Mutating a minibinder against TRAP

The target is the bacterial signal transduction protein TRAP.

Target sequence: MYIVTNRIKMKKGFAEKFAPMFTKGGALQEMKGFIKVETWNIQDIEDNDELHVNMWWETLEDFEVWKNSDAFKQAHNRGDSSKDQGESPMLGSEIVVAKVETTTE

Starting binder sequence: SREARLRAQYDRYFEEEVPTYREAVEEDLRRNGVPPTEAAVQRYLEKVREAMYPYWLQINGPQ

Predicted starting complex, target first:
Amino acid sequence: MYIVTNRIKMKKGFAEKFAPMFTKGGALQEMKGFIKVETWNIQDIEDNDELHVNMWWETLEDFEVWKNSDAFKQAHNRGDSSKDQGESPMLGSEIVVAKVETTTE
Amino acid sequence: SREARLRAQYDRYFEEEVPTYREAVEEDLRRNGVPPTEAAVQRYLEKVREAMYPYWLQINGPQ
């Protein structure tokens, strides 16, 4: 079992407000191997907010099928990493992949 | 198109949450010394709409 996390940095005050959008229904919930999505509002950050969007997948292969889909590719081809960062509430993101090694019971 | 259908779905979800986003927009405007006039709030809300779409699409995009 794997957790794929998008660590989204954003302006202060926006994480709590944006979180519901990422758990509304969509195509992801119908994908083979998808288990759940959960958002984490990261605490103890002074100058900005950080929202972690966590996806649980049965296998990395199932996630890779989703990652290589046409809609995902279109989103990244038009990415907002432009020079307008100061005018956007989104400040950047990082994807981290983790294998669940152990869990209680 | 598929992209158009996804964008329309996103825009519908965005509109449902506008009152919630407005709170953060107004506070950020005040924090930066900008009066939260209706014109300023609407301009900021449009920036929020465009900026959040790629991140939403990463999670909810393809079928």

Every structure and binding outcome here is a computed prediction; nothing has been measured.

Design 1. What happens when the starting binder, the first parent, changes R to M at position 2 and Q to S at position 58? R2 grazes target A71, while Q58 hydrogen-bonds to target N6 and H76 and rests against F72.

Result: The pair is predicted to be harmless, and without a gain the parent stays. M2 has no steady contact and S58 only brushes the target, suggesting that the glutamine's hydrogen bonds are dispensable.

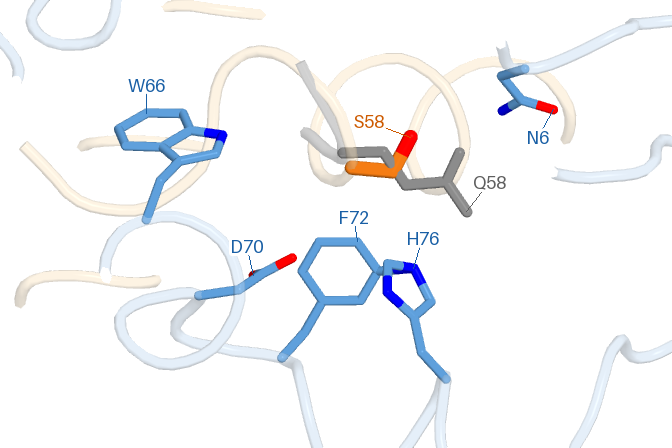
Q to S at position 58, with the old side chain gray, the new one orange, and target residues including N6, F72 and H76 blue. Throughout, dashed lines are the polar contacts of just the one model drawn; the text goes by what most predictions agree on, which may be fewer bonds.

Design 2. How does the binder fare with E to D at position 3, V to H at 25, A to V at 51 and P to A at 62? On the target, E3 grazes Q74, V25 touches F14, A51 touches M90, and P62 meets W66, S69 and A71.

Result: The combination is predicted to be harmful. D3 and V51 keep their partners, but H25 only skims target F14, and A62 retains just W66. Poorer nonpolar packing may be responsible, though no mutation is isolated.

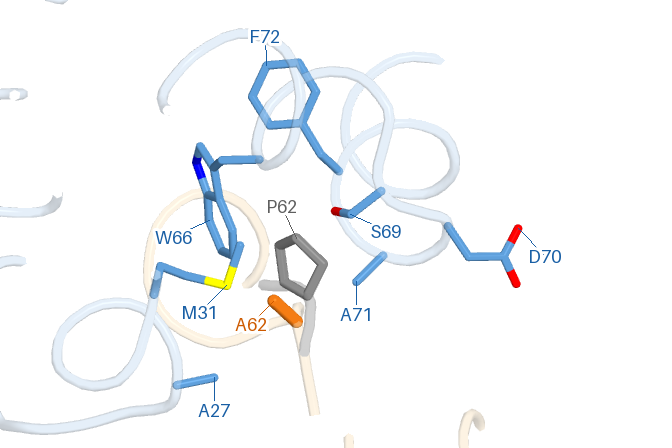
P to A at position 62, near target W66, S69 and A71.

Design 3. What does D to E at position 28 do? In the first helix, D28 forms a salt bridge with target K11 and touches F14.

Result: This mutation is predicted to be harmless. E28 keeps both partners, so the salt bridge appears to accept either length of acidic side chain.

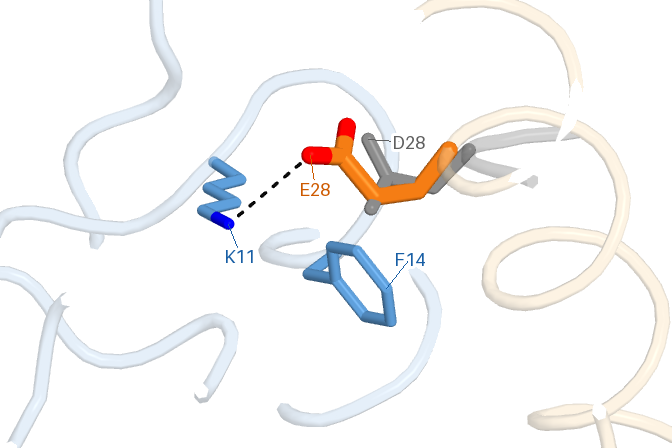
D to E at position 28, beside target K11 and F14.

Design 4. What about R to Y at position 2, Y to N at 21, V to S at 48 and I to R at 59? On the target, R2 brushes A71, Y21 meets K17 and F18, V48 meets F18 and P89, and I59 lies against L28, V53 and M55.

Result: Together they are predicted to be very harmful. The binder cannot be placed reliably, so its new contacts are unknown. Putting polar or charged groups against largely hydrophobic surfaces is a plausible cause.

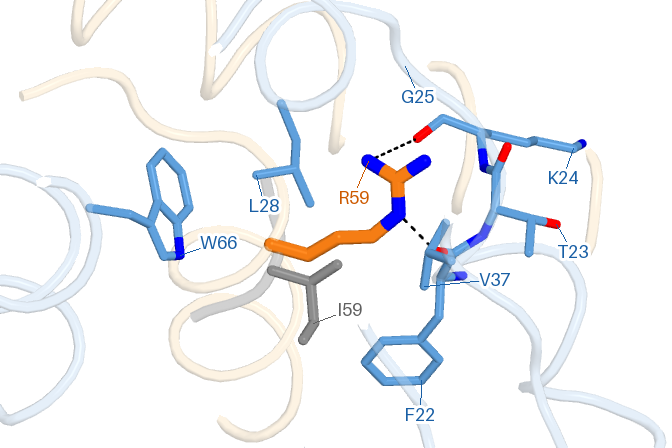
I to R at position 59, with target F22, L28 and W66.

Design 5. Does it matter if Q changes to N at position 58 and I to V at 59? Q58 contacts target N6, H76 and F72, while I59 reaches target L28, V53 and M55.

Result: Shortening both is predicted to be harmless. N58 keeps target F72 and V59 settles against F22, so a smaller hydrophobic residue seems adequate at 59.

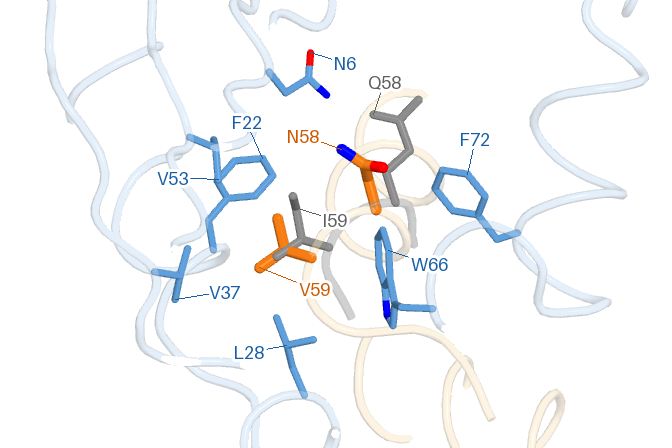
Q to N at position 58 and I to V at 59, among target F22, L28 and F72.

Design 6. What follows from Y to D at position 44? In the second helix, Y44 leans on target F14 and P89.

Result: The mutation is predicted to be very helpful, and this design becomes the parent. D44 has no steady contact, but binder R31 gains a hydrogen bond to the backbone of target K12, and binder A51 meets target P89. Removing the bulky ring may let the helices seat better.

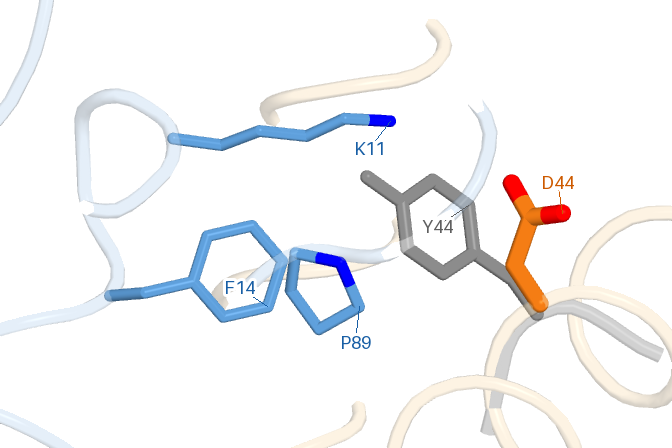
Y to D at position 44, with target K11, F14 and P89.

Design 7. How does this parent respond to E to N at position 17, A to L at 51, Y to L at 55 and L to M at 57? E17 forms a salt bridge with target K24. Also on the target, A51 touches P89, Y55 covers I8, F22 and M90, and L57 meets Q74.

Result: The set is predicted to be very harmful. The binder shifts, N17 and M57 lack steady contacts, and target M90 meets L51 instead of residue 55. Disturbed packing along the second helix may contribute.

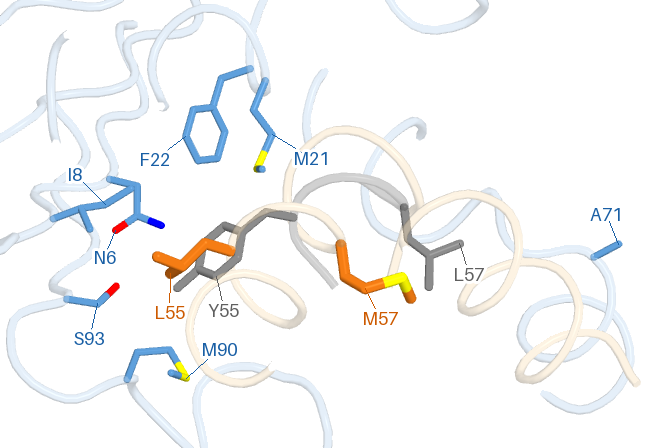
Y to L at position 55 and L to M at 57, near target I8, F22, A71 and M90.

Design 8. What is the effect of E to A at position 27? E27, in the first helix, has no lasting target contact.

Result: Alanine is predicted to be harmless here. It makes no steady contact either, which probably explains the tolerance.

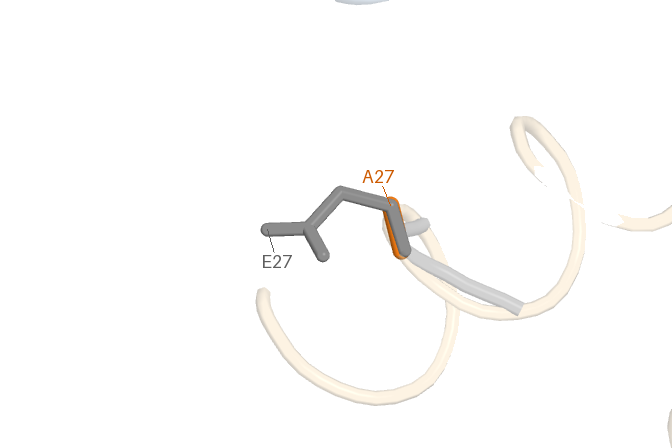
E to A at position 27, with no target residue close enough to draw.

Design 9. What comes of K to D at position 47 and Q to M at 58? K47 forms a salt bridge with target E87. Q58 touches target W66 and F72, and its backbone hydrogen-bonds to W66.

Result: These mutations are predicted to be harmless. D47 still touches target E87 without the salt bridge, while M58 keeps the old contacts and adds target A75 and H76. Either the bridge matters little or the extra packing offsets its loss.

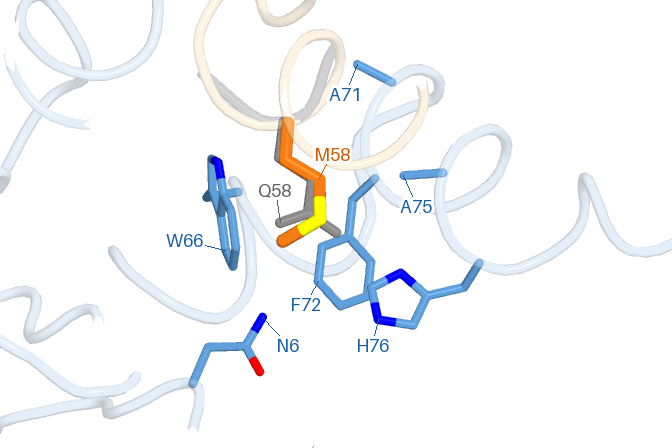
Q to M at position 58, among target W66, F72, A75 and H76.

Design 10. What if N changes to G at position 60? Late in the second helix, N60 only skims target G25, G26 and A27.

Result: Glycine is predicted to be very harmful. Its own contacts remain faint, but binder I59 loses its backbone hydrogen bonds with target A27 and L28. The added flexibility may loosen the helix end that positions those bonds.

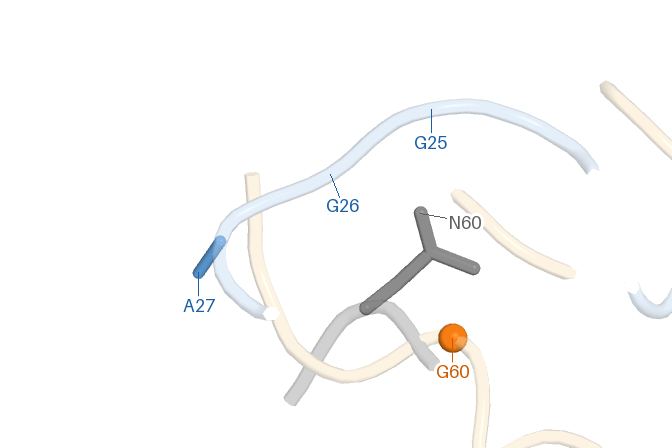
N to G at position 60, beside target G25, G26 and A27.

Design 11. How do L to H at position 57 and Q to E at 58 fare? L57 rests on target Q74, and Q58 on target W66 and F72.

Result: The two are predicted to be harmful together. H57 meets target A75, E58 trades the old contacts for a hydrogen bond to target N6, and binder I59 loses its backbone bonds. More polar residues may seat this helix end less well.

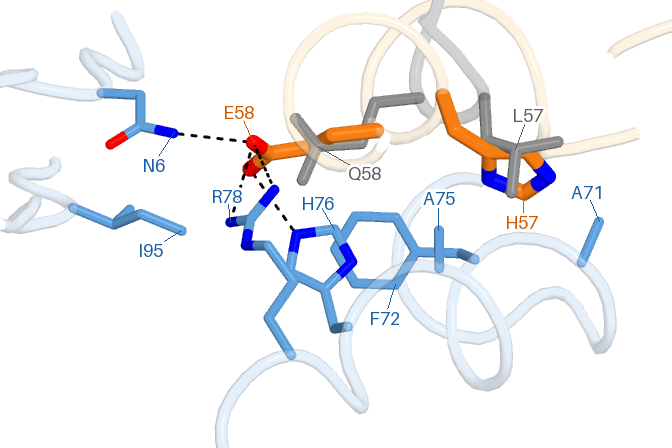
L to H at position 57 and Q to E at 58, near target N6, F72 and A75.

Design 12. What does V to M at position 48 do? V48 sits against a hydrophobic patch formed by target F14, F18 and P89.

Result: This single mutation is predicted to be very harmful. M48 touches the same patch, but binder Y21 loses target F18 and binder A51 loses target P89. The longer side chain probably props its neighbors away from the surface.

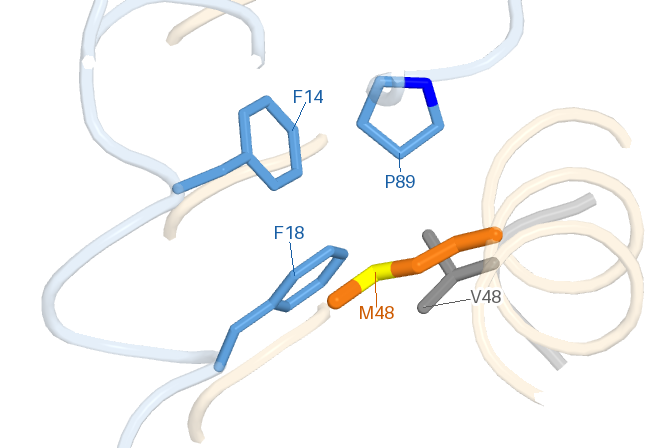
V to M at position 48, with target F14, F18 and P89.

Design 13. What happens with E to M at position 3, T to V at 20, K to N at 47 and Y to W at 53? On the target, E3 hydrogen-bonds to Q74, T20 touches K17 and K47 pairs with E87. Y53 has no steady partner.

Result: The combination is predicted to be helpful and becomes the parent. M3 lies against target Q74 and V20 against K17, while W53 stays unengaged. N47 touches target G86 and E87 and hydrogen-bonds to the latter's backbone. That bond or the more nonpolar packing may help, but the credit cannot be divided.

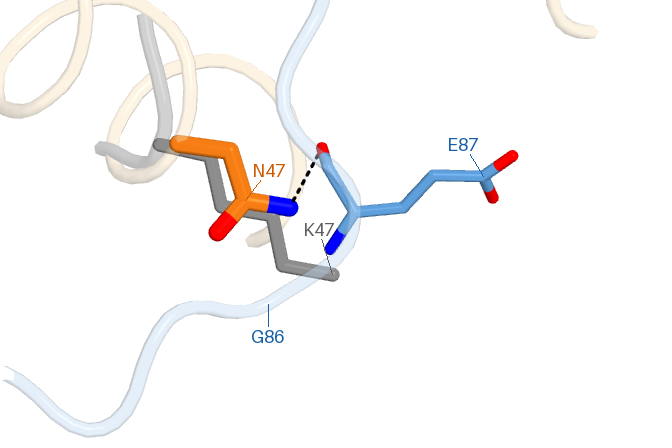
K to N at position 47, beside target G86 and E87.

Design 14. What about Y to F at position 13, R to T at 31, Y to I at 55 and P to N at 62? On the target, Y13 touches M21, R31 bonds to the K12 backbone, Y55 covers I8, F22 and M90, and P62 meets A27, M31, W66 and A71.

Result: This set is predicted to be very harmful. The binder shifts, T31 loses target K12 and I55 loses M90. F13 touches target M21 and G25, while N62 keeps M31 and W66 and hydrogen-bonds to S69. Shorter reach at 31 and 55 is one possible cause.

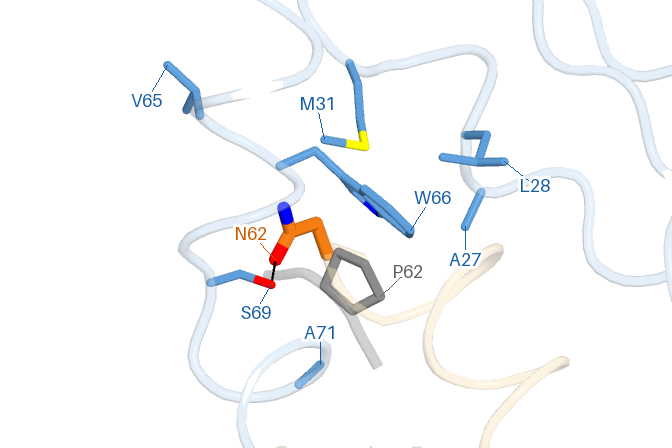
P to N at position 62, near target M31, W66 and S69.

Design 15. Does M to Y at position 52 make a difference? M52 lies against target F18 and M21.

Result: Tyrosine is predicted to be harmless. It keeps both partners and adds target M90, suggesting room for a ring but no net benefit.

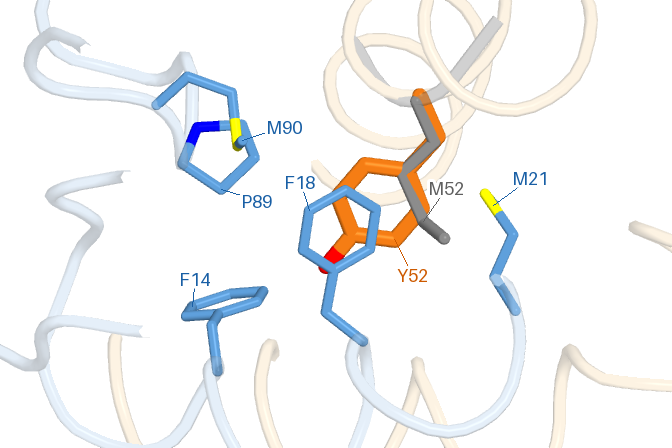
M to Y at position 52, among target F18, M21 and M90.

Design 16. What follows from R to A at position 7 and L to H at 57? R7 has no steady contact, while L57 now meets target A71, Q74 and A75.

Result: The pair is predicted to be very harmful. A7 grazes target R78, and H57 retains only A75. Histidine may fit this surface less well than leucine, although it is never tested alone.

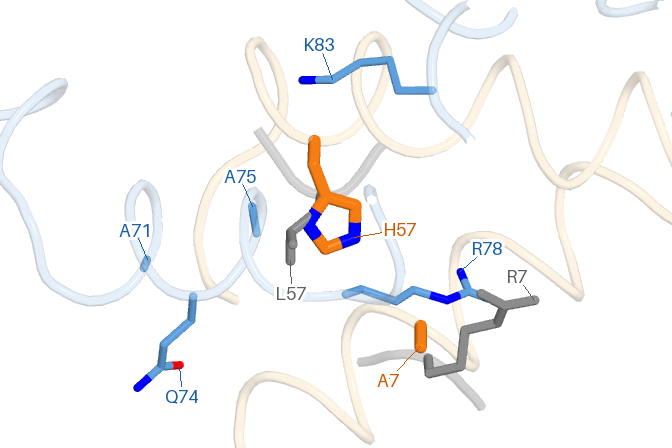
R to A at position 7 and L to H at 57, near target A71, Q74, A75 and R78.

Design 17. What if N changes to K at position 47 and E to K at 50? N47 touches target G86 and bonds to the E87 backbone, while E50 brushes target Q85.

Result: Jointly, the lysines are predicted to be harmless. K47 only skims target E87 and P89, and K50 has no steady contact, so the asparagine's hydrogen bond seems unnecessary.

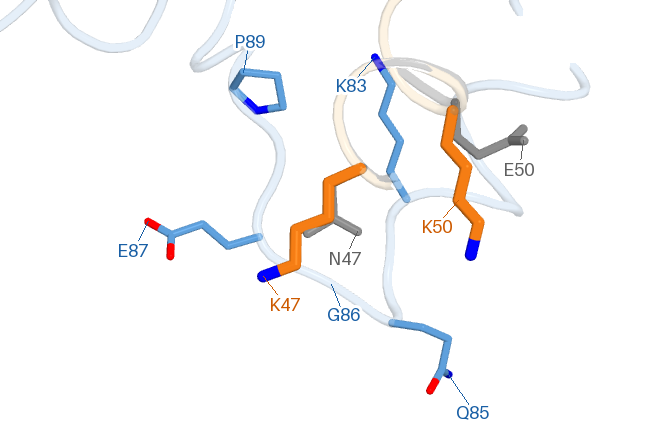
N to K at position 47 and E to K at 50, near target Q85, G86 and E87.

Design 18. How does P to R at position 54 fare? Within the second helix, P54 rests on target A75.

Result: Arginine is predicted to be very harmful. It finds no steady partner, the binder shifts, and binder L57 loses target A71. Compact proline may supply a fit or helix shape that long, charged arginine cannot.

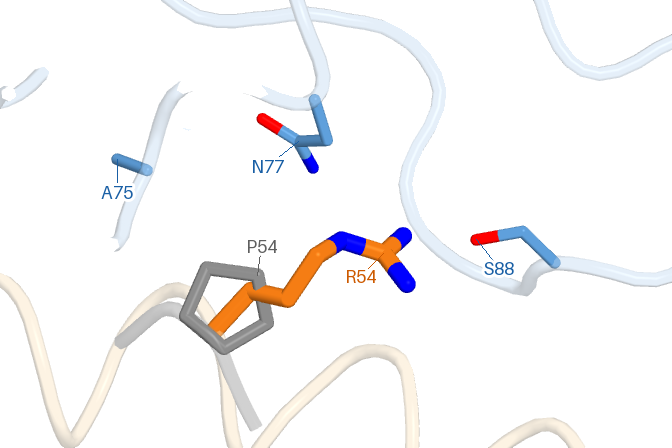
P to R at position 54, with target A75, N77 and S88.

Design 19. What comes of Y to S at position 10 and E to Q at 17? Y10 has no steady contact in this parent, while E17 forms a salt bridge with target K24.

Result: The pair is predicted to be helpful and is carried forward. Neither new residue holds the target, so their own contacts do not explain the gain. It may be indirect, since binder Y13 now hydrogen-bonds to the backbone of target M21 and touches K24.

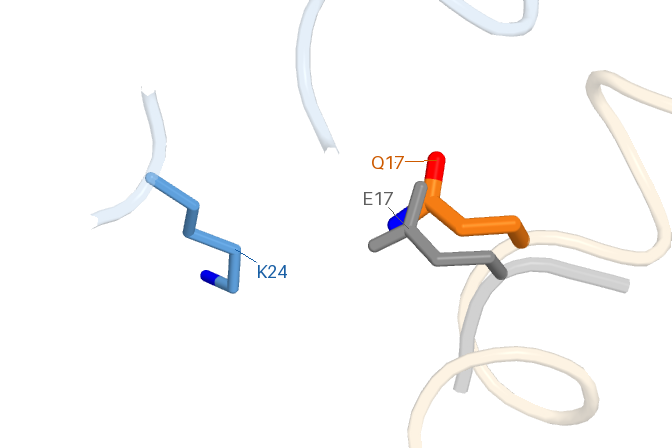
E to Q at position 17, beside target K24.

Design 19 is the best overall, combining its mutations with those of designs 6 and 13, and is predicted to be far better than the starting binder.

Final sequence: SRMARLRAQSDRYFEEQVPVYREAVEEDLRRNGVPPTEAAVQRDLENVREAMWPYWLQINGPQ

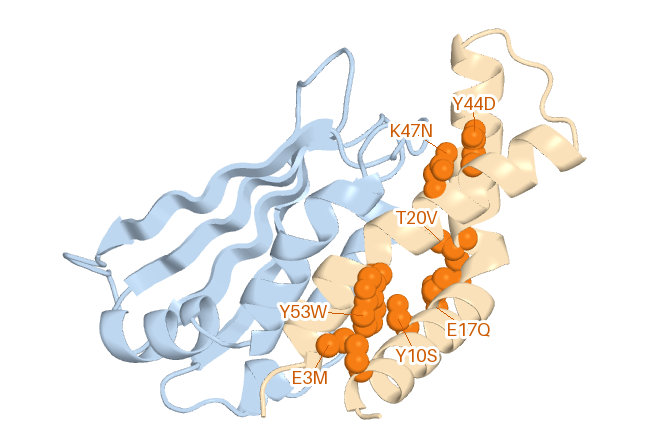
The final complex, with the target pale blue, the binder pale orange, and side chains that differ from the start as orange spheres.

The predictions favor a closely fitted hydrophobic face. Binder Y21, A24, V25 and a compact V48 cover the patch around target F14, F18 and P89. Aromatic Y13, Y55 and W56, with nonpolar M52 and I59, gather around target M21, while P54 and L57 rest on target A75. Polar contacts line the edges: binder E23 and D28 pair with target K17 and K11, binder R31 bonds to the target K12 backbone, and the binder I59 backbone bonds with target A27 and L28.

The predictions also favor aspartate over bulky tyrosine at binder position 44, and tolerate some variation at 27, 28, 47, 52 and 58. They argue against a longer side chain at 48, arginine at 54 and glycine at 60. Less certainly, because these mutations come in groups, they discourage losing the ring at 55, replacing leucine at 57 or proline at 62, and placing a charge at 59.